Scientist: How does a small protein grip an exposed strand edge, which needs backbone hydrogen bonds, while also covering the greasy and charged side chains beside it? That is the problem on immunity protein 35 of a Saccharothrix polymorphic toxin system.

Target: MTATLADEVPEPGGSTSFAEAEFEALIQGILKEDPPRLFAIVEEYGEREDAHVGAWGLAFSDHAEVITTEGTLRVGTQSADSALRFFKAPNITPRVVWADGLDDTWSGVTR

Starting minibinder: SVPFPYEVRQFGDKVKVYLVYLESGKEKTKPLEFTEKEADEIFEHGSPKEVIISLARKNGLIN

Predicted complex (target, then binder):
């Protein structure tokens, strides 16, 4: 496999496109500038008695989008933490758990 | 009576709930607005799904 061979020579359409390797690097750079963080809303039952994932979400710099695991409810808020109010129920404590492993503690939920 | 994704949005002090339903084969949306206190009381009584279905029922969108 020679990943450097693809599209380094412009084909049909003239020479108006990036070389493939250069374009792939451009794409990677775009993704690194401000990627969203993946998180789950985990529902703790009782006091550390049990837990389930109630929803998954993406936290962007200025908003968060959450979808319940059964797919019937979408929640949009300013942050992952502000979505928690919609998951409170009797004997349930919701929390934000970051799936990237950087912030999976209780302190990451409180502000 | 086709299940549709419902939406809850809050980008300030008001909570907006969008109930989606079918009317004559067309998808329609009924917006509801609550204060934070009202939303806290409503969403405290059950799972998010149960709360949303209850709201749709109270608004005559489902049985």
């Amino acid at each position: 496999m020679t990943a450097t061979l693809a599209d380094e020579v412009p084909e049909p359409g003239g020479s108006t496109s990036f070389a493939e390797a250069e374009f792939e690097a451009l794409i990677q750079g775009i993704l690194k500038e401000d990627p969203p963080r993946l998180f789950a809303i985990v529902e703790e039952y009782g006091e550390r008695e049990d837990a389930h994932v109630g929803a998954w979400g993406l936290a962007f710099s200025d908003h968060a989008e959450v979808i319940t695991t059964e797919g019937t409810l979408r929640v949009g808020t300013q942050s992952a933490d502000s979505a928690l109010r919609f998951f409170k129920a009797p004997n349930i404590t919701p929390r934000v758990v970051w799936a990237d492993g950087l912030d999976d503690t209780w302190s990451g939920v409180t502000r | 009576s086709v299940p549709f994704p419902y939406e809850v949005r809050q980008f300030g002090d008001k909570v907006k709930v969008y109930l989606v339903y079918l009317e004559s084969g067309k998808e329609k949306t009924k917006p509801l607005e609550f204060t934070e206190k009202e939303a806290d009381e409503i969403f405290e009584h059950g799972s998010p799904k149960e709360v949303i279905i209850s709201l749709a029922r109270k608004n005559g969108l489902i049985n």

Colleague: These structures and outcomes are computed, not measured, so real binding may differ. The binder's first strand pairs with the target's around Arg74 and Gly76, and its helices reach the target's Leu73, Arg85, Phe86 and Phe87. Residues we name from His63 upward are the target's, and lower numbers are the binder's. Each design is compared with the template, the best so far.

Scientist: What about arginine in place of Val8, which pairs with the Arg74 and Gly76 backbone and rests against Phe86?

Colleague: It ranks far worse, with no reliable placement on the target. A long, charged side chain probably suits this greasy spot badly.

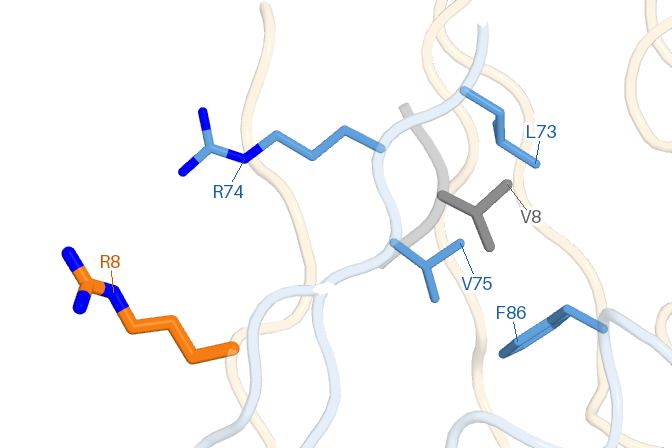
Arginine in place of Val8, overlaid on the earlier pose near Leu73, Val75 and Phe86, with old side chains gray, new ones orange and target residues blue. These views use one predicted model apiece and draw its polar contacts as dashes; the description keeps to bonds found in a majority of the models.

Scientist: Take threonine in place of Arg9, phenylalanine in place of Gln10 and valine in place of Glu44. Arg9 forms a salt bridge with Glu65, Gln10 meets Gly76 and Phe86, and Glu44 grazes the Lys88 loop.

Colleague: This is a much poorer predicted binder, and its pose is uncertain. Losing the salt bridge may contribute, but the mutations cannot be separated.

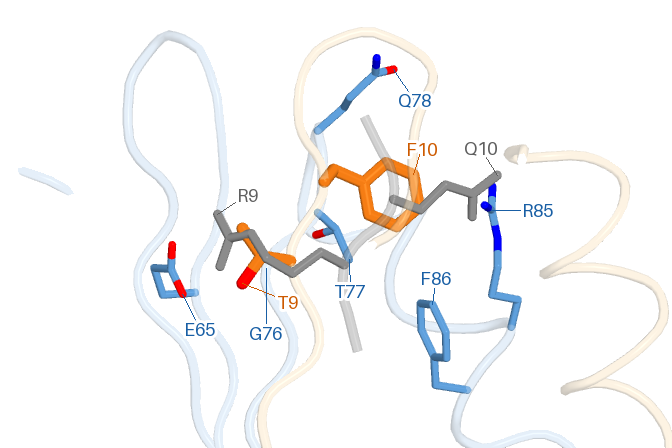
Threonine in place of Arg9 and phenylalanine in place of Gln10, near Glu65 and Phe86.

Scientist: And leucine in place of Phe11, with arginine in place of Glu44? The ring lies against His63, Gly76, Thr77 and Gln78.

Colleague: The pair ranks far worse. Leu11 only brushes Gln78, while Arg44 stays peripheral. Lost ring coverage is the likelier cause.

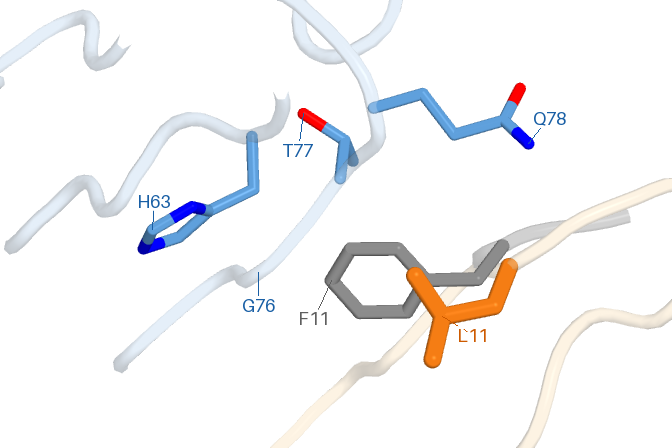
Leucine in place of Phe11, beside His63, Gly76, Thr77 and Gln78.

Scientist: Suppose leucine in place of Phe11 comes with proline in place of Tyr6 and leucine in place of Phe43. Tyr6 pairs with Thr72 and Arg74, and Phe43 touches Phe86.

Colleague: That ranks far worse, without a dependable pose. Proline lacks a backbone NH, so it could disrupt strand pairing, though the lost rings may also matter.

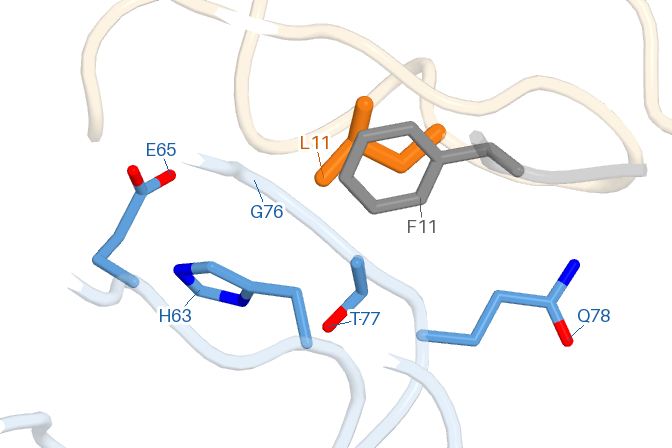
Leucine in place of Phe11, near His63, Thr77 and Gln78.

Scientist: How about valine in place of Phe4, isoleucine in place of Tyr6 and methionine in place of Glu7? Phe4 skims Thr72, and Glu7 skims Leu73 and Arg74.

Colleague: It is a poorer predicted binder. Ile6 keeps the pairing and Met7 lies against Arg74, but Val4 has no lasting contact. Ile6 also reaches Leu73 as Ile52 loses it, perhaps merely trading contacts.

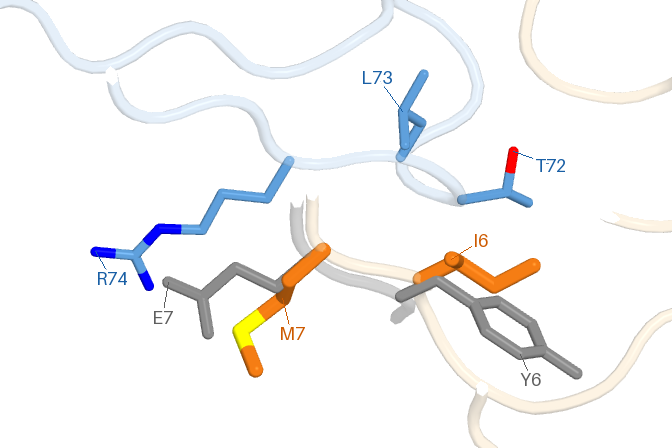
Isoleucine in place of Tyr6 and methionine in place of Glu7, beside Thr72, Leu73 and Arg74.

Scientist: Glu36 lies along Arg85 and forms a salt bridge with it. What of leucine in place of Glu36, plus serine in place of Glu44?

Colleague: The ranking is about level. Leu36 still touches Arg85, and Ser44 stays marginal. Gln10 and Gly12 gain hydrogen bonds to Gln78, possibly offsetting the lost bridge and Phe11's lost contacts with His63, Gly76 and Thr77.

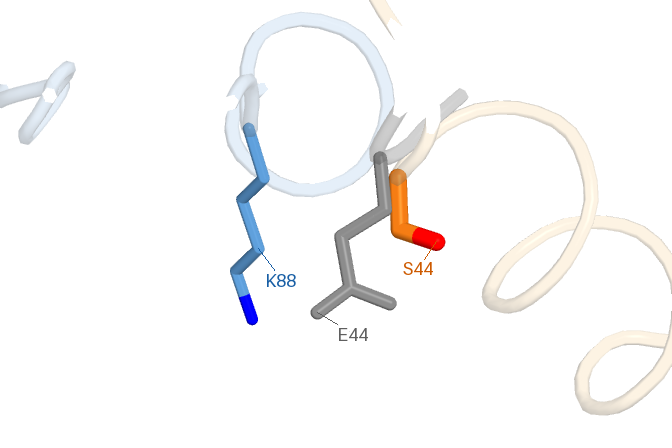
Serine in place of Glu44, near Lys88.

Scientist: Consider lysine in place of Arg9, glutamine in place of Phe11 and valine in place of Phe43, which face Glu65, the His63 patch and Phe86 respectively.

Colleague: The design ranks far worse and has no trustworthy pose. Lysine preserves the charge, so I suspect the missing aromatic rings.

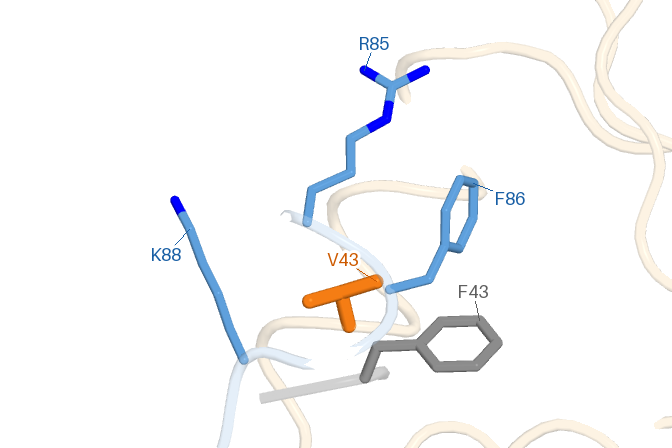
Valine in place of Phe43, near Arg85, Phe86 and Lys88.

Scientist: What happens with serine in place of Phe11 and glutamine in place of Asp40, another salt-bridge partner of Arg85?

Colleague: We get a much poorer predicted binder, with its placement unresolved. Serine is too small to cover the ring's patch and glutamine is uncharged, so either could be responsible.

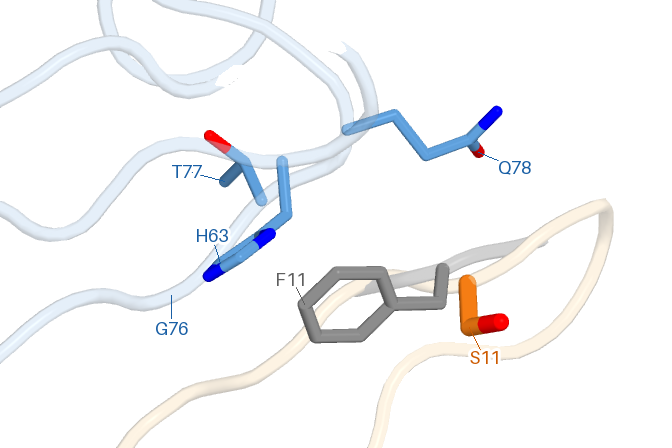
Serine in place of Phe11, near His63, Gly76, Thr77 and Gln78.

Scientist: And isoleucine in place of Val8, next to Phe86, with leucine in place of Ile52, which touches Leu73?

Colleague: This ranks better and becomes the template. Ile8 keeps its pairing and now touches Leu73 and Val75 as well as Phe86, while Leu52 stays on Leu73. The extra carbon at position 8 plausibly fills the greasy space, though both mutations share the credit.

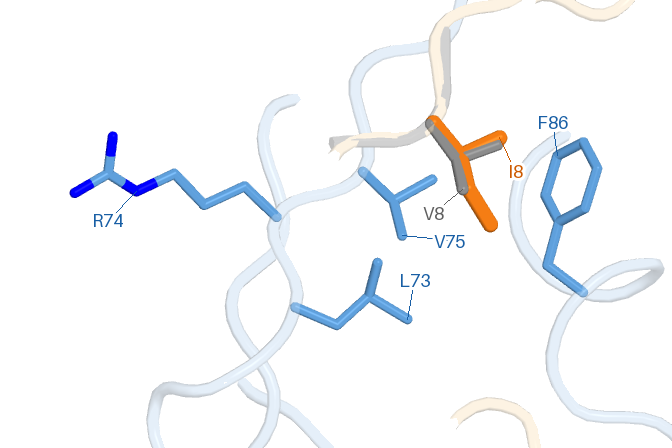
Isoleucine in place of Val8, among Leu73, Arg74, Val75 and Phe86.

Scientist: Gln10 now pairs with the backbone of Gly76 and Gln78. How does leucine in place of Gln10 fare?

Colleague: It ranks worse. Leu10 touches Thr77, Arg85 and Phe86 but loses the Gln78 pairing. Added greasy contact apparently cannot replace that polar fit.

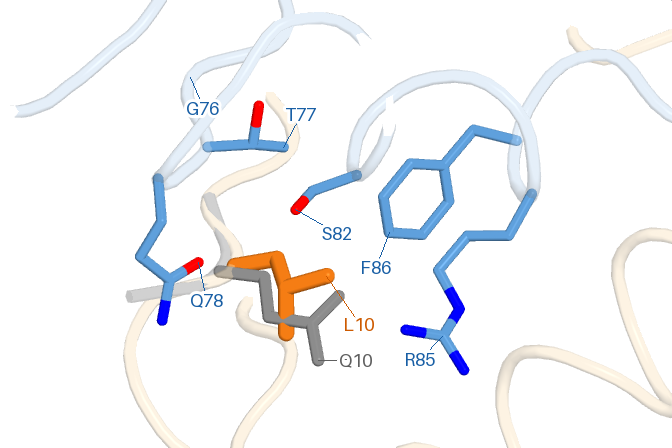
Leucine in place of Gln10, near Gln78, Arg85 and Phe86.

Scientist: What about proline in place of Glu44, at the fringe of Lys88, Ala89 and Pro90?

Colleague: The ranking is essentially unchanged, and the template stays. Pro44 is just as peripheral, suggesting this side chain contributes little.

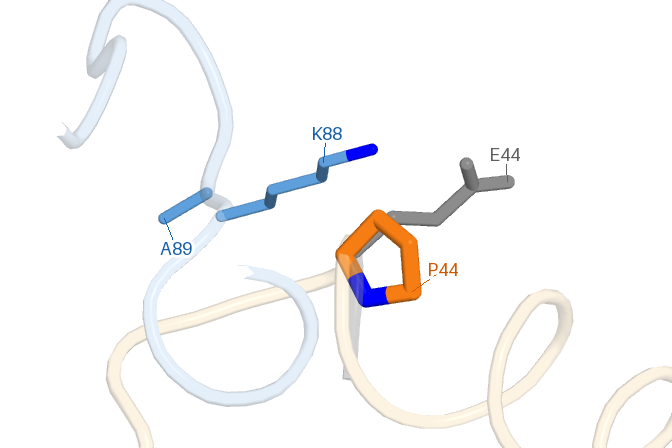
Proline in place of Glu44, near Lys88 and Ala89.

Scientist: Now combine proline in place of Glu44 with phenylalanine in place of Tyr6 and lysine in place of His45. Tyr6 pairs with Thr72 and Arg74, and His45 grazes Pro90.

Colleague: That is a better predicted binder, so all three enter the template. These positions keep their contacts, and Pro48 loses one with Leu73, which leaves the gain unexplained. Since proline alone is neutral, Phe6 or Lys45 probably matters.

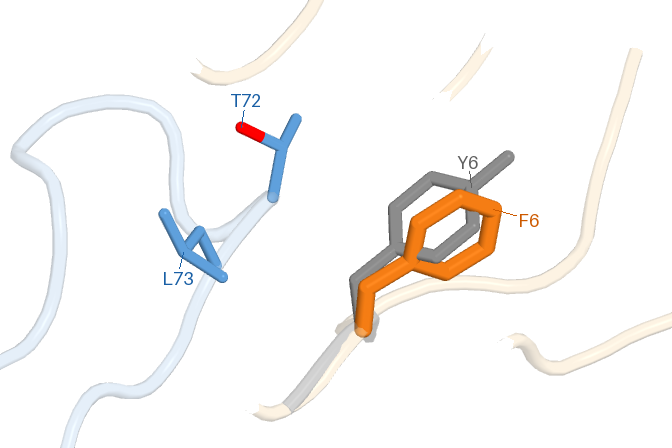
Phenylalanine in place of Tyr6, beside Thr72 and Leu73.

Scientist: Take leucine in place of Phe6, threonine in place of Glu7 and leucine in place of Phe11. Phe6 pairs with Thr72 and Arg74, Glu7 now leans on Arg74, and Phe11 covers its original patch.

Colleague: Together they rank far worse. Leu6 gains Leu73 but loses the Thr72 pairing, Thr7 hardly reaches Arg74, and Leu11 retains only Gln78. Arg9 and Gly12 add contacts, but both ends of the strand seem to loosen.

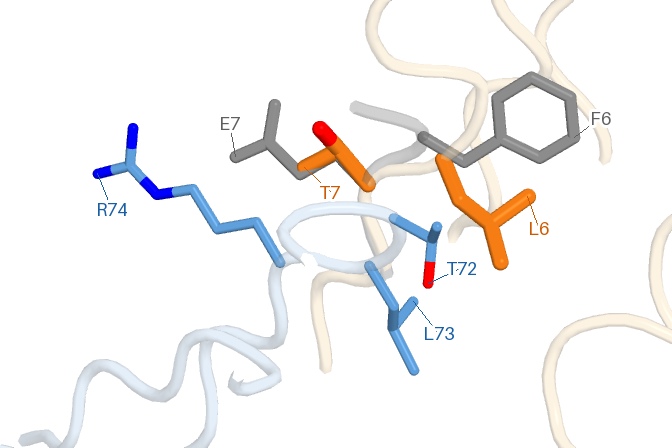
Leucine in place of Phe6 and threonine in place of Glu7, beside Thr72, Leu73 and Arg74.

Scientist: And methionine in place of Lys49, which only brushes Glu70 and Thr72?

Colleague: It ranks better and is carried forward. Met49 settles against Thr72, and Pro5 gains contact with Arg74. A flexible, uncharged chain probably covers threonine's methyl group more comfortably.

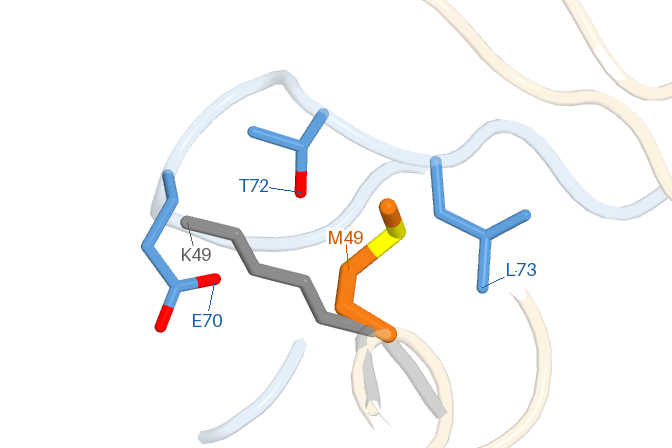
Methionine in place of Lys49, near Glu70, Thr72 and Leu73.

Scientist: What of leucine in place of Gln10, glutamine in place of Gly46 and tyrosine in place of Pro48? Besides pairing, Gln10 now hydrogen-bonds to Arg85 and touches Phe86. Gly46 skirts the Lys88 loop, and Pro48 rests on Phe87.

Colleague: This much poorer predicted binder has no credible pose. Leu10 already hurts alone, and replacing glycine and proline may distort the turn into the binder's second helix.

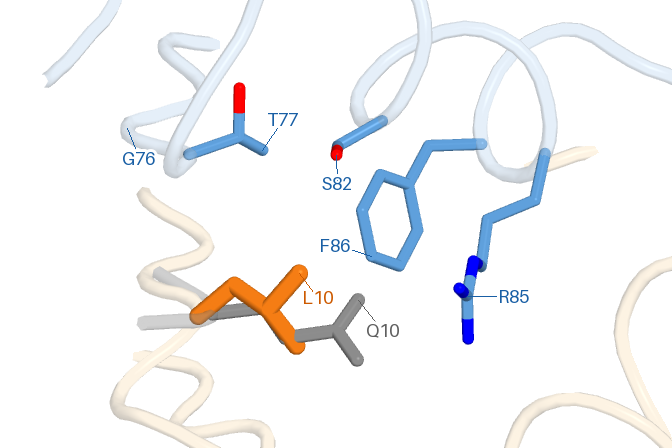
Leucine in place of Gln10, near Gly76, Arg85 and Phe86.

Scientist: Suppose glutamine in place of Gly46, by that same loop, accompanies leucine in place of Glu36, Arg85's partner.

Colleague: It ranks far worse. Leu36 touches Arg85 without a salt bridge, and Gln46 remains marginal. Pro5 loses Leu73 and Arg74, and Gln10's backbone pairing with Gln78 gives way to other hydrogen bonds. Leu36 is tolerated in an earlier design, so the turn may need glycine's flexibility.

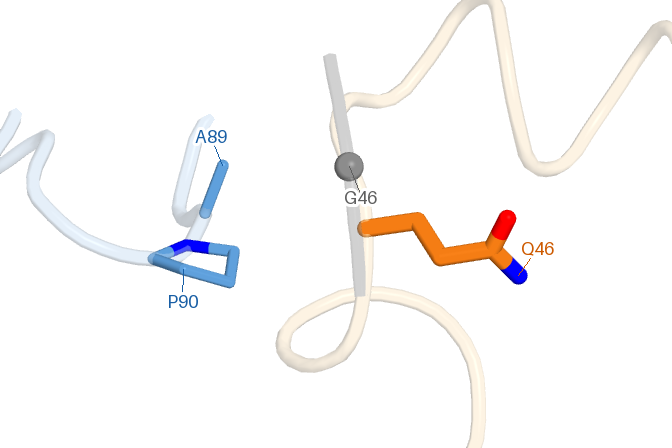
Glutamine in place of Gly46, near Ala89 and Pro90.

Scientist: How about histidine in place of Gln10, tyrosine in place of Phe11 and leucine in place of Glu36? The originals span the stretch from His63 across Gln78 to Arg85.

Colleague: That ranks worse. His10 touches Thr77 and Phe86 but loses the hydrogen bonds to Gln78 and Arg85, Tyr11 keeps only Gln78, and Leu36 cannot form the bridge. Pro5 and Glu7 also lose contacts, so the strand probably shifts.

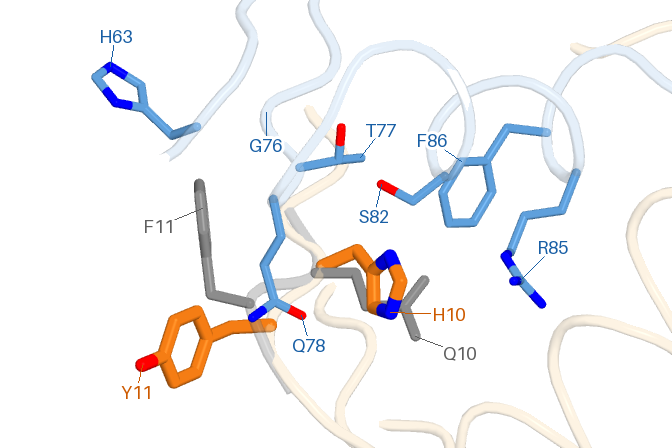
Histidine in place of Gln10 and tyrosine in place of Phe11, near His63, Gln78 and Arg85.

Scientist: Which design is best overall?

Colleague: The one with Phe6, Ile8, Pro44, Lys45, Met49 and Leu52. It is a far better predicted binder than the start, with a confidently modelled interface.

Its sequence is: SVPFPFEIRQFGDKVKVYLVYLESGKEKTKPLEFTEKEADEIFPKGSPMEVLISLARKNGLIN

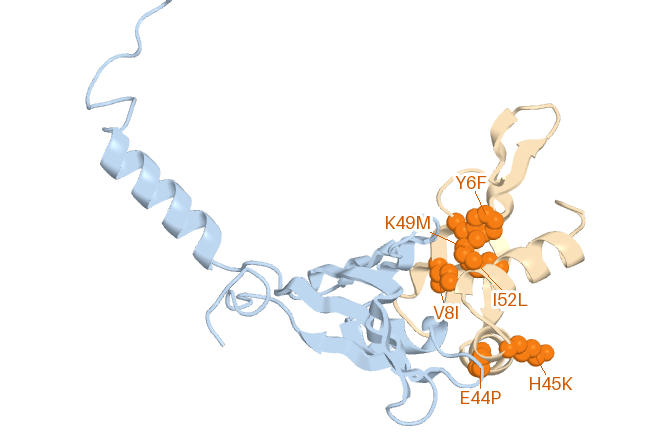
The final complex, with the target pale blue, the binder pale orange and the changed side chains as orange spheres.

Scientist: So what does this target want?

Colleague: The predictions favor a strand paired through binder positions 6, 8 and 10, with Phe6, greasy Ile8 against Leu73, Val75 and Phe86, and polar Gln10 reaching Gln78 and Arg85. Phe11 covers the His63 patch, and every design replacing it ranks worse, though always alongside other mutations.

Around the strand, they favor nonpolar Phe43, Pro48, Met49 and Leu52 against Phe86, Phe87, Thr72 and Leu73. Arg9 complements Glu65, and Glu36 and Asp40 complement Arg85, although Glu36 can be dispensable. Position 44 is tolerant. They disfavor arginine at 8 and leucine at 10 and, less certainly, proline at 6 or replacing Gly46.